A protein surface that combines an exposed β-strand edge, nonpolar side chains and scattered charges poses a mixed chemical problem: a binder must displace water from it without leaving polar groups unpaired. Our target is an ACT domain-containing protein from Methanobacteriaceae. Every structure and binding effect described here is a computational prediction, not a measurement.

The target sequence: MWKELSSAFEKYPARLSVAVKMIELGLRVGDDGKIYCGDLKINDASLAKVAEVDRRAIKSTIKSILKDEKLSNIFKNIIPAGTLLKNIAQNIGLGVLEIEVNHKNYGILTEVSKLIYSKKINIRQAYANDTHMNENPVLTIITESPIPGELLKEFLKIEGVTRVSIY

The starting minibinder, 73 residues long: DLEFEFTVDDDGEGTRAAEAALEIAAALFERLYGDGGDEDVTASVSASWEGNDLTVTFRINGVIIWRWRIHFD

This is the structural model for those sequences.
């Protein structure tokens, strides 16, 4: 959990849930005090439903953010990262690699990339989930063409890797 | 659903069993997915460590078709 969030919202579980959900979804607070995904205004009730809180917690969270200079600088500058192609990769002919790691060697992206390059396969996306928001670090690689199953054991040999999935 | 479970000493036997499981999973994946498989079929292979257990799994459309679990003493 981000220290900035836990320290600011430790006594307000509903507000923490809202703040975490905004970060997960790439939502910012606009200068008008409203919630946006990029330039798309987000309905308070819709966010409250997804965050599983009362709608009043949305307004309370925004007020808490805007009263704190550090939180304001964070939440006013969030941008969405775009779509992770994992769940639609088959529909458009892309390959998917998921690698779970322990915290001991999170710099495995280089070794994974070398193995993929050895097969002359281009990487289209690389996404590493936030280790401060997630207990199990996951690296997701989307490739322009399917990854050969023979690489399964090579990925598994990389130090720190606990799980490999190829789709 | 085929599920196999072995216990081996961490010796040549354990290494051979792990290599076999990984090679079988890769071969199944390549025959059904990489070799002109049906566009409506999603195949996946995975391998994971949990403690001293290596689990190798092959799935079709999210359903486990074959799994090999090797426990190292």

The binder's second strand pairs with the target's edge at T162, V164 and I166, while its first helix lies against the target helix bearing G149, L152, K153 and L156. Residues numbered 90 or higher belong to the target, and all others mentioned belong to the binder. Each variant is made from, and compared with, the best design so far, called the incumbent.

## Variant 1: S44F

S44, on the pairing strand, rests against the target's Y167. With phenylalanine here, the design ranks worse. No reliable binding arrangement emerges, perhaps because the ring needs more room than this position offers.

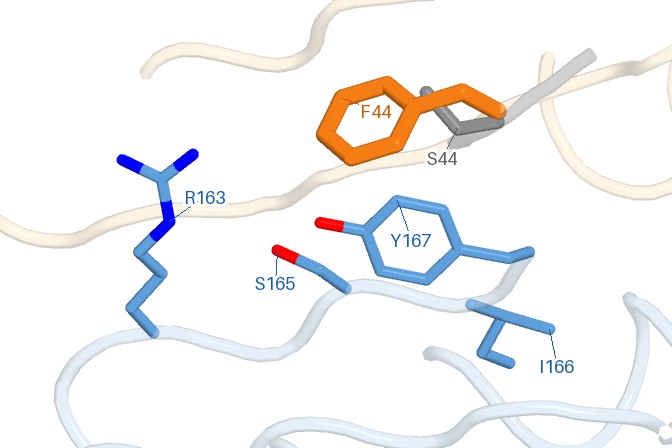
S44F near target residues S165, I166 and Y167, with the old side chain gray, the new one orange and the target's residues blue. Throughout, dashed lines are the polar contacts of just the one model drawn; the text follows the consensus of the predictions, so the two can differ.

## Variant 2: L22M

L22 reaches from the helix to L152, K153 and L156. Methionine makes the modelled interaction stronger, and this variant becomes the incumbent. M22 touches the same residues, while E39 loses a backbone hydrogen bond to Q90. The contacts do not explain the gain, though a flexible, unbranched chain may fit the patch more comfortably.

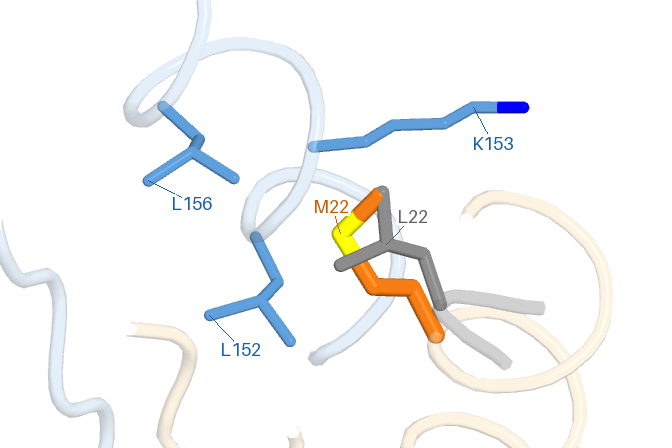
L22M beside target residues L152, K153 and L156.

## Variant 3: A43W

A43 only grazes I166 and Y167. Replacing it with tryptophan is strongly disfavored by the calculation, which finds no convincing complex. A lightly contacting position may still lack space for an indole ring.

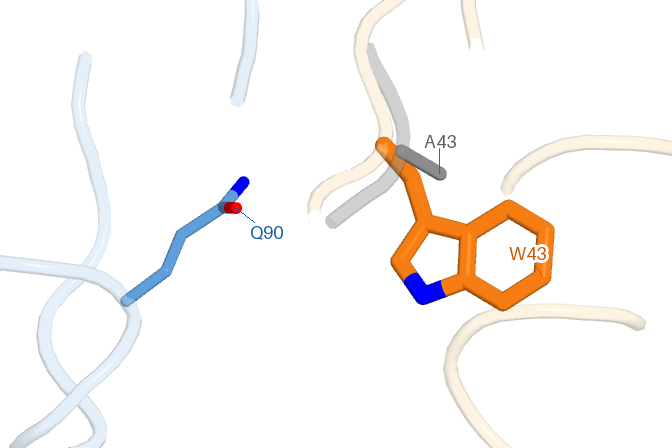
A43W with the target's Q90.

## Variant 4: F29N, E39Q, S46H, A47V

F29 lies against G149, I166 and Y167, E39 brushes Q90, and S46 touches S165. A47 meets L152 and L156 while its backbone pairs with V164. The variant ranks far worse and has no dependable placement. Lost nonpolar contact at 29 and crowding at 47 are plausible causes that cannot be separated here.

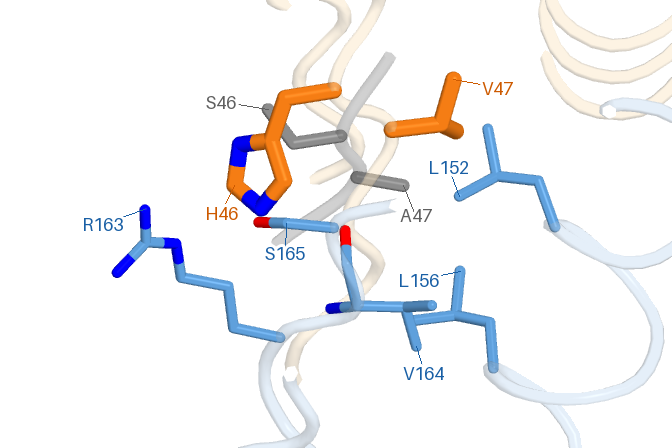
A47V and S46H, laid onto the earlier design's pose, near target residues L152, L156, V164 and S165.

## Variant 5: M22G

Glycine removes the side chain that covers L152, K153 and L156. The modelled interaction gets much weaker, and the binder's position becomes uncertain. This single mutation suggests that filling the patch matters, although glycine may also destabilize the helix.

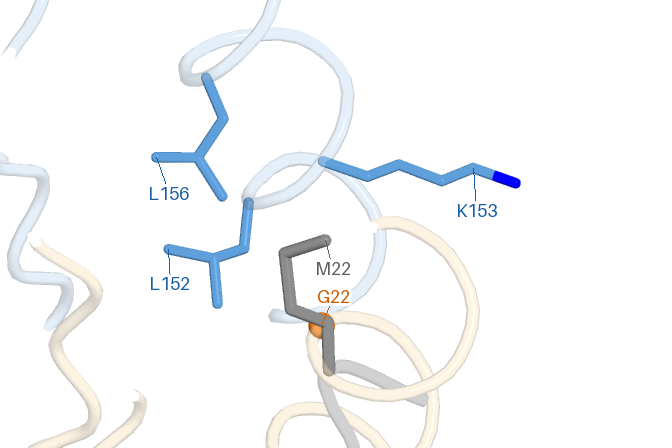
M22G opposite target residues L152, K153 and L156.

## Variant 6: Y33R, T42H

Y33 leans on Y167, and the loop residue T42 touches and hydrogen-bonds to Q90. The calculation favors the pair, so both mutations carry forward. R33 contacts P146 and hydrogen-bonds to the backbone of I147, H42 preserves the Q90 interactions, and E19 gains a salt bridge with K157. Arginine's long reach suits an exposed backbone carbonyl, but either mutation could supply the gain.

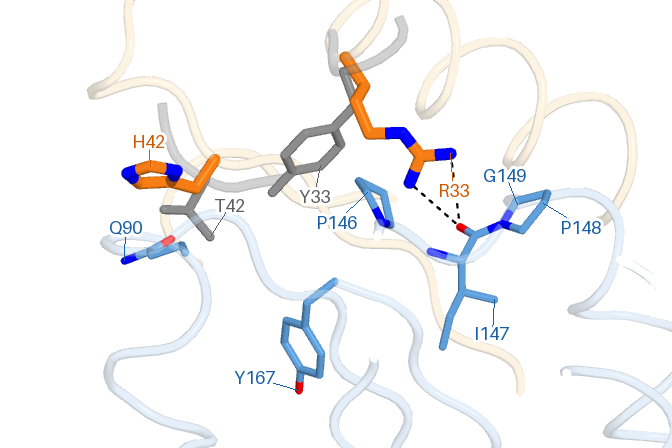
Y33R and T42H with target residues Q90, P146, I147 and Y167.

## Variant 7: F29A, H42E, V45I, L54V

F29 covers G149, I166 and Y167, while H42 bonds to Q90. V45 touches L152 and pairs with I166, and L54 just reaches L156. Together these mutations rank far worse, leaving no well-defined complex. A cavity where the F29 ring sat is one possible cause.

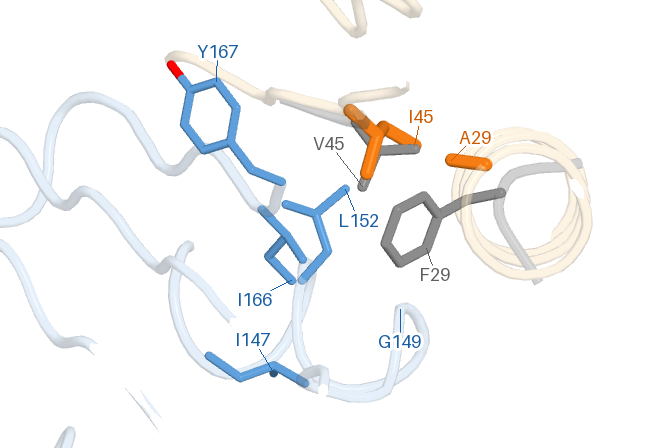
V45I and F29A near target residues G149, L152, I166 and Y167.

## Variant 8: A43V, S46A

A43 skims Y167, and S46 sits against S165. The ranking is essentially unchanged, so the incumbent stays. V43 makes only glancing contact with I166 and Y167, and A46 still meets S165, suggesting that the serine hydroxyl is dispensable.

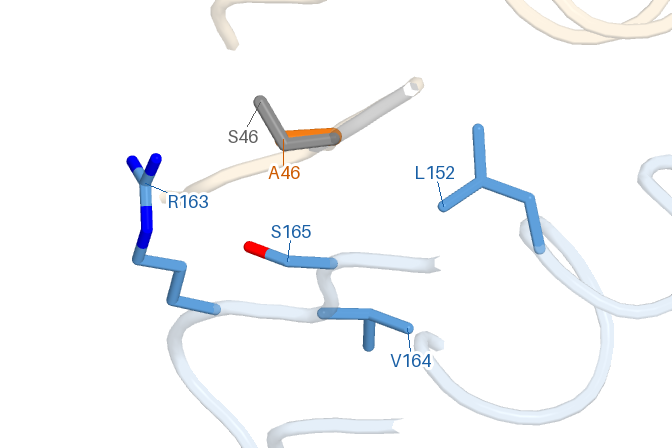
S46A beside target residues R163, V164 and S165.

## Variant 9: M22N, E30W, S46F, S48R

M22 covers the target's leucine patch, E30 hydrogen-bonds to the G149 backbone, and S46 and S48 touch S165 and R163, respectively. This combination is heavily disfavored, and no trustworthy pose results. Short, polar asparagine is probably a poor replacement for methionine, though the three bulky additions may contribute.

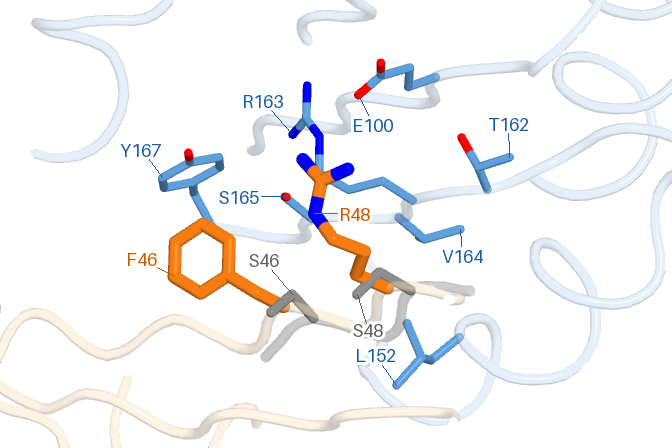
S46F and S48R near target residues E100, R163 and S165.

## Variant 10: A26V, E30K

A26 rests on G149, whose backbone bonds to E30. The variant ranks about level with the incumbent and is not kept. V26 extends to E150 and L152, K30 forms a salt bridge with E150, and R33 bonds to the Y167 backbone. These gains appear to be offset, since M22 loses L156 and the E19–K157 and E23–K153 salt bridges disappear.

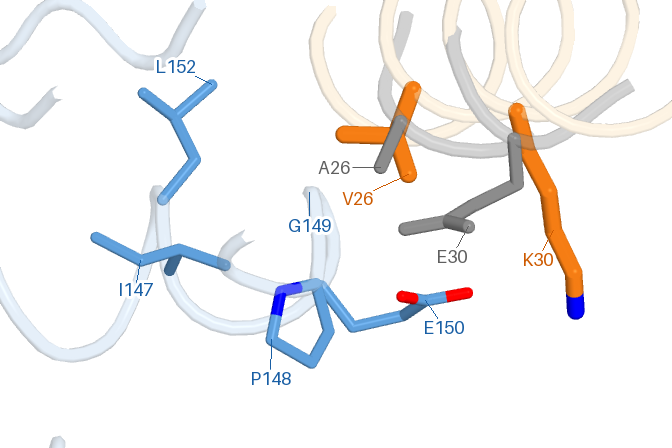
A26V and E30K with target residues G149, E150 and L152.

## Variant 11: M22A, E23I, F29R, A47L

M22 and A47 share L152 and L156, E23 pairs with K153, and F29 covers G149, I166 and Y167. The modelled interaction becomes far weaker, with no settled arrangement. Several causes are possible, because the mutations shrink one nonpolar contact, enlarge another, remove an acid and put charge on a nonpolar surface.

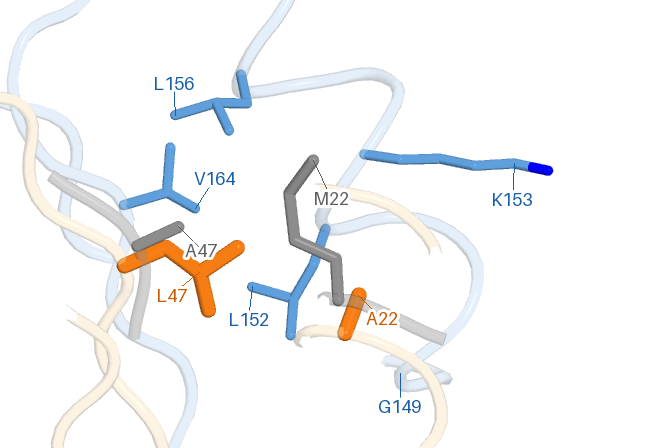
A47L and M22A facing target residues L152, K153, L156 and V164.

## Variant 12: F29D

Here only the ring contacting G149, I166 and Y167 is replaced. Aspartate ranks far worse. D29 scarcely reaches G149, and the E19 salt bridge and the hydrogen bonds from E30 and R33 to the target backbone vanish. A short carboxylate is costly to strip of water, and losing the ring probably loosens neighboring contacts too.

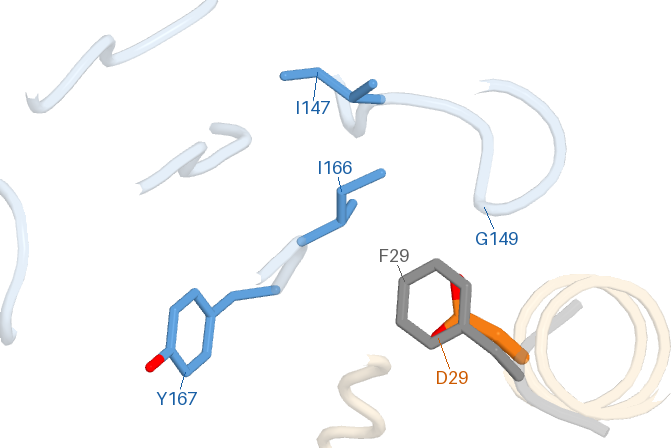
F29D among target residues I147, G149, I166 and Y167.

## Variant 13: A47L, S48I, L54V, R59K

A47 faces L152 and L156, S48 touches R163, L54 grazes L156, and R59 lies near the like-charged R163. The calculation strongly disfavors this set and cannot place the binder reliably. Leucine may overfill position 47, while lysine leaves the positive charge at 59 in place.

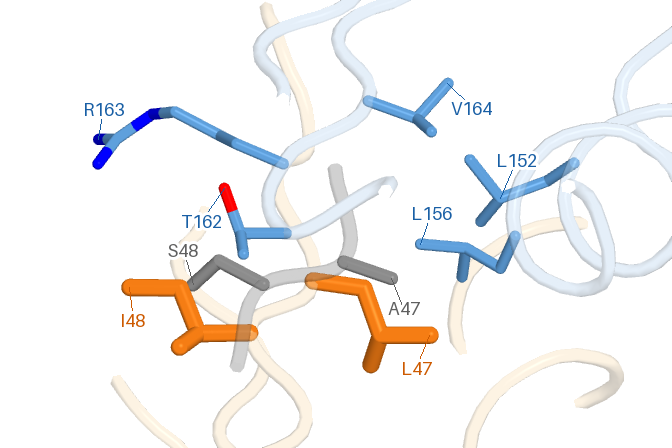
A47L and S48I near target residues L152, L156 and R163.

## Variant 14: E23D, E30Y, V45A, A47E

E23 pairs with K153, E30 bonds to G149, and V45 and A47 both touch L152 from the pairing strand. The variant ranks much worse, and its binding mode is unresolved. Burying glutamate against leucines is a likely penalty, although it is not tested alone.

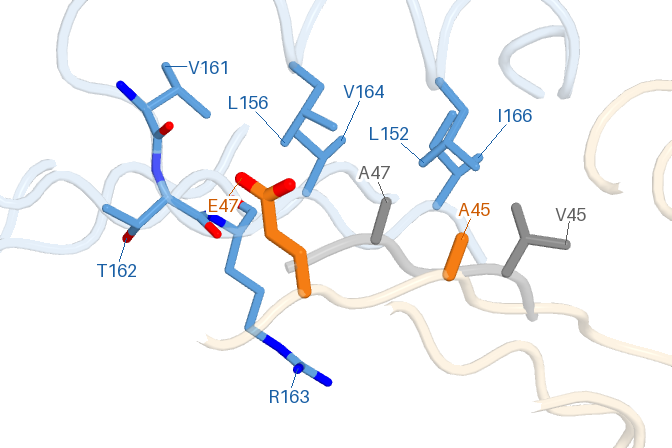
A47E and V45A, laid onto the earlier design's pose, with target residues L152, L156, V164 and I166.

## Variant 15: E19D

E19 forms a salt bridge with K157. Shortening it to aspartate leaves the modelled interaction about the same, and the incumbent stands. D19 gives up the bridge and rests against K153. Such an ion pair may be worth little when water competes for both charges.

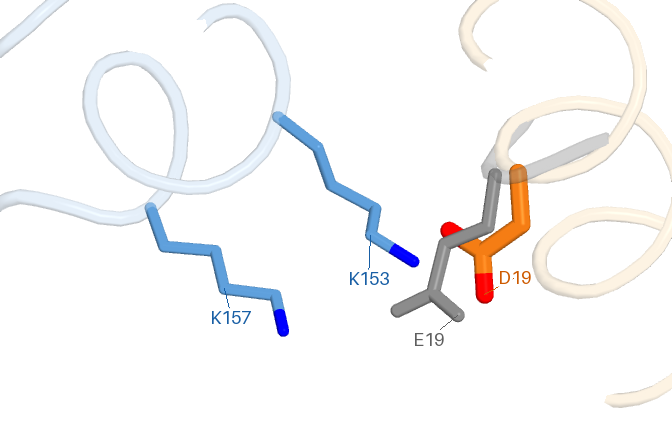
E19D with target residues K153 and K157.

## Variant 16: F29L, V45A, S46T, S48R

F29 contacts G149, I166 and Y167, while V45, S46 and S48 touch L152, S165 and R163, respectively. This variant ranks better and becomes the incumbent.

L29 retains contact with I166, and A45 keeps its backbone pairing but leaves L152. T46 touches R163 and hydrogen-bonds to S165. R48 forms a salt bridge with E100 despite lying against the positive R163. Elsewhere, R33 bonds to the Y167 backbone, L54 meets L156, R59 is no longer close to R163, and E19 loses its bridge. The new polar contacts may outweigh the reduced packing, but no single mutation can be credited.

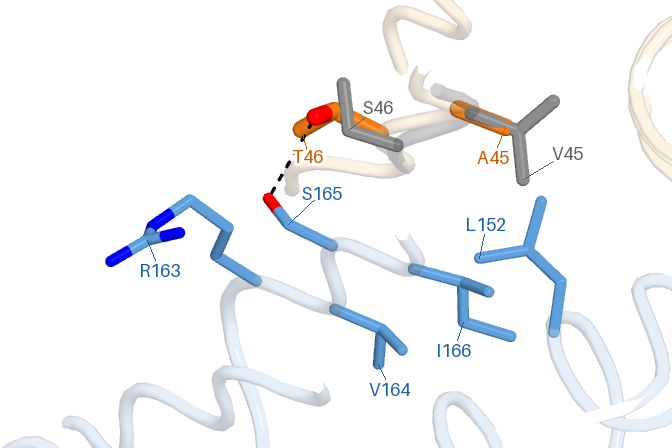
V45A and S46T beside target residues L152, R163, S165 and I166.

## Variant 17: A47I

A47 points its methyl group at L152 and L156 and pairs with V164. Isoleucine weakens the modelled interaction. I47 keeps those contacts, but E23 loses K153, L29 loses I166 and W49 loses L156. The larger side chain probably wedges the surfaces apart, consistent with the poor showing of every variant that enlarges this position.

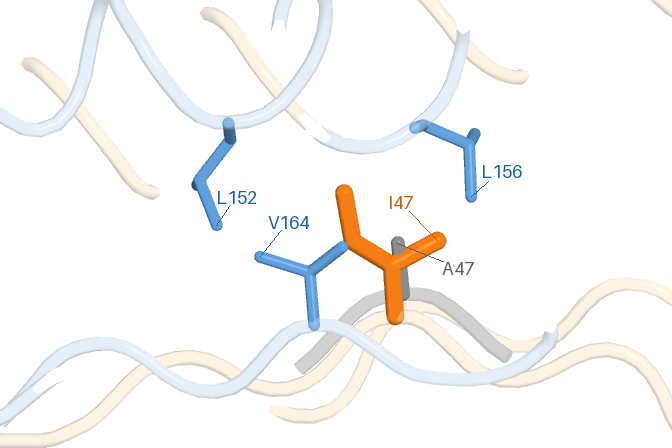
A47I against target residues L152, L156 and V164.

## Variant 18: G12A, E23D, A26G, A43P

G12 has no persistent target contact, E23 pairs with K153, A26 touches G149, and A43 brushes Q90, I166 and Y167. The set is favored by the calculation and is kept.

D23 retains the salt bridge and also lies against K153. G26 and P43 make only faint contact, and A12 makes no lasting one. E19 now meets K153 and regains K157, and E30 touches P148, while L54 leaves L156. The cause is unclear, although alanine may steady the helix and proline may restrict the start of the strand.

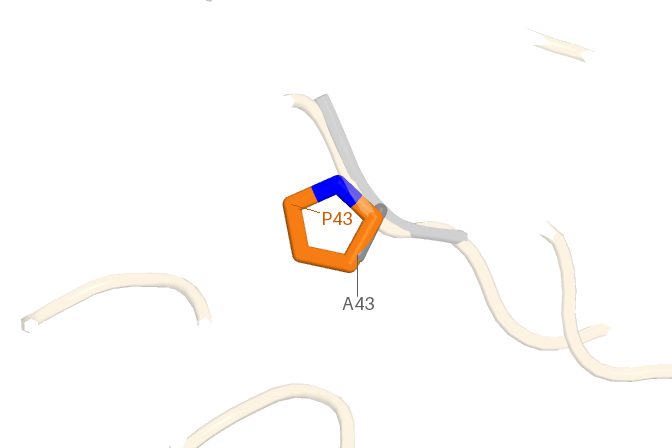
A43P, with no target residue close enough to be drawn.

## What the target asks of a binder

The best design is variant 18, which builds on variants 2, 6 and 16 and ranks far better than the start.

Its sequence: DLEFEFTVDDDAEGTRAAEAAMDIAGALLERLRGDGGDEDVHPSATARWEGNDLTVTFRINGVIIWRWRIHFD

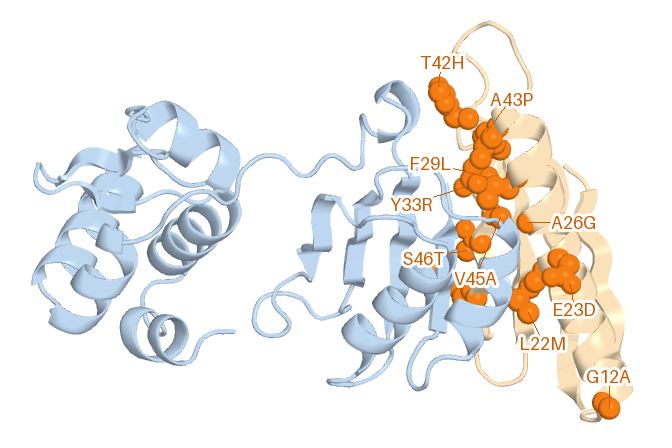
The final complex, with the target pale blue, the binder pale orange and side chains that differ from the start as orange spheres.

The predictions favor a strand whose backbone at positions 45, 47 and 49 pairs with the target's I166, V164 and T162. Around it they favor nonpolar side chains of fitting size: methionine at 22 and alanine at 47 against L152 and L156, W49 beside L156, and leucine or phenylalanine at 29 against I166.

At the rim, the favored design offers acids at 19 and 23 to the target's lysines, E30 and R33 to its exposed backbone, T46 to S165 and R48 to E100. These preferences are less certain, because most rest on combined mutations.

The calculations argue against removing the side chain at 22, enlarging 47, or placing a large aromatic ring at 43 or 44. They also disfavor charge at 29, where this target appears to want a nonpolar partner.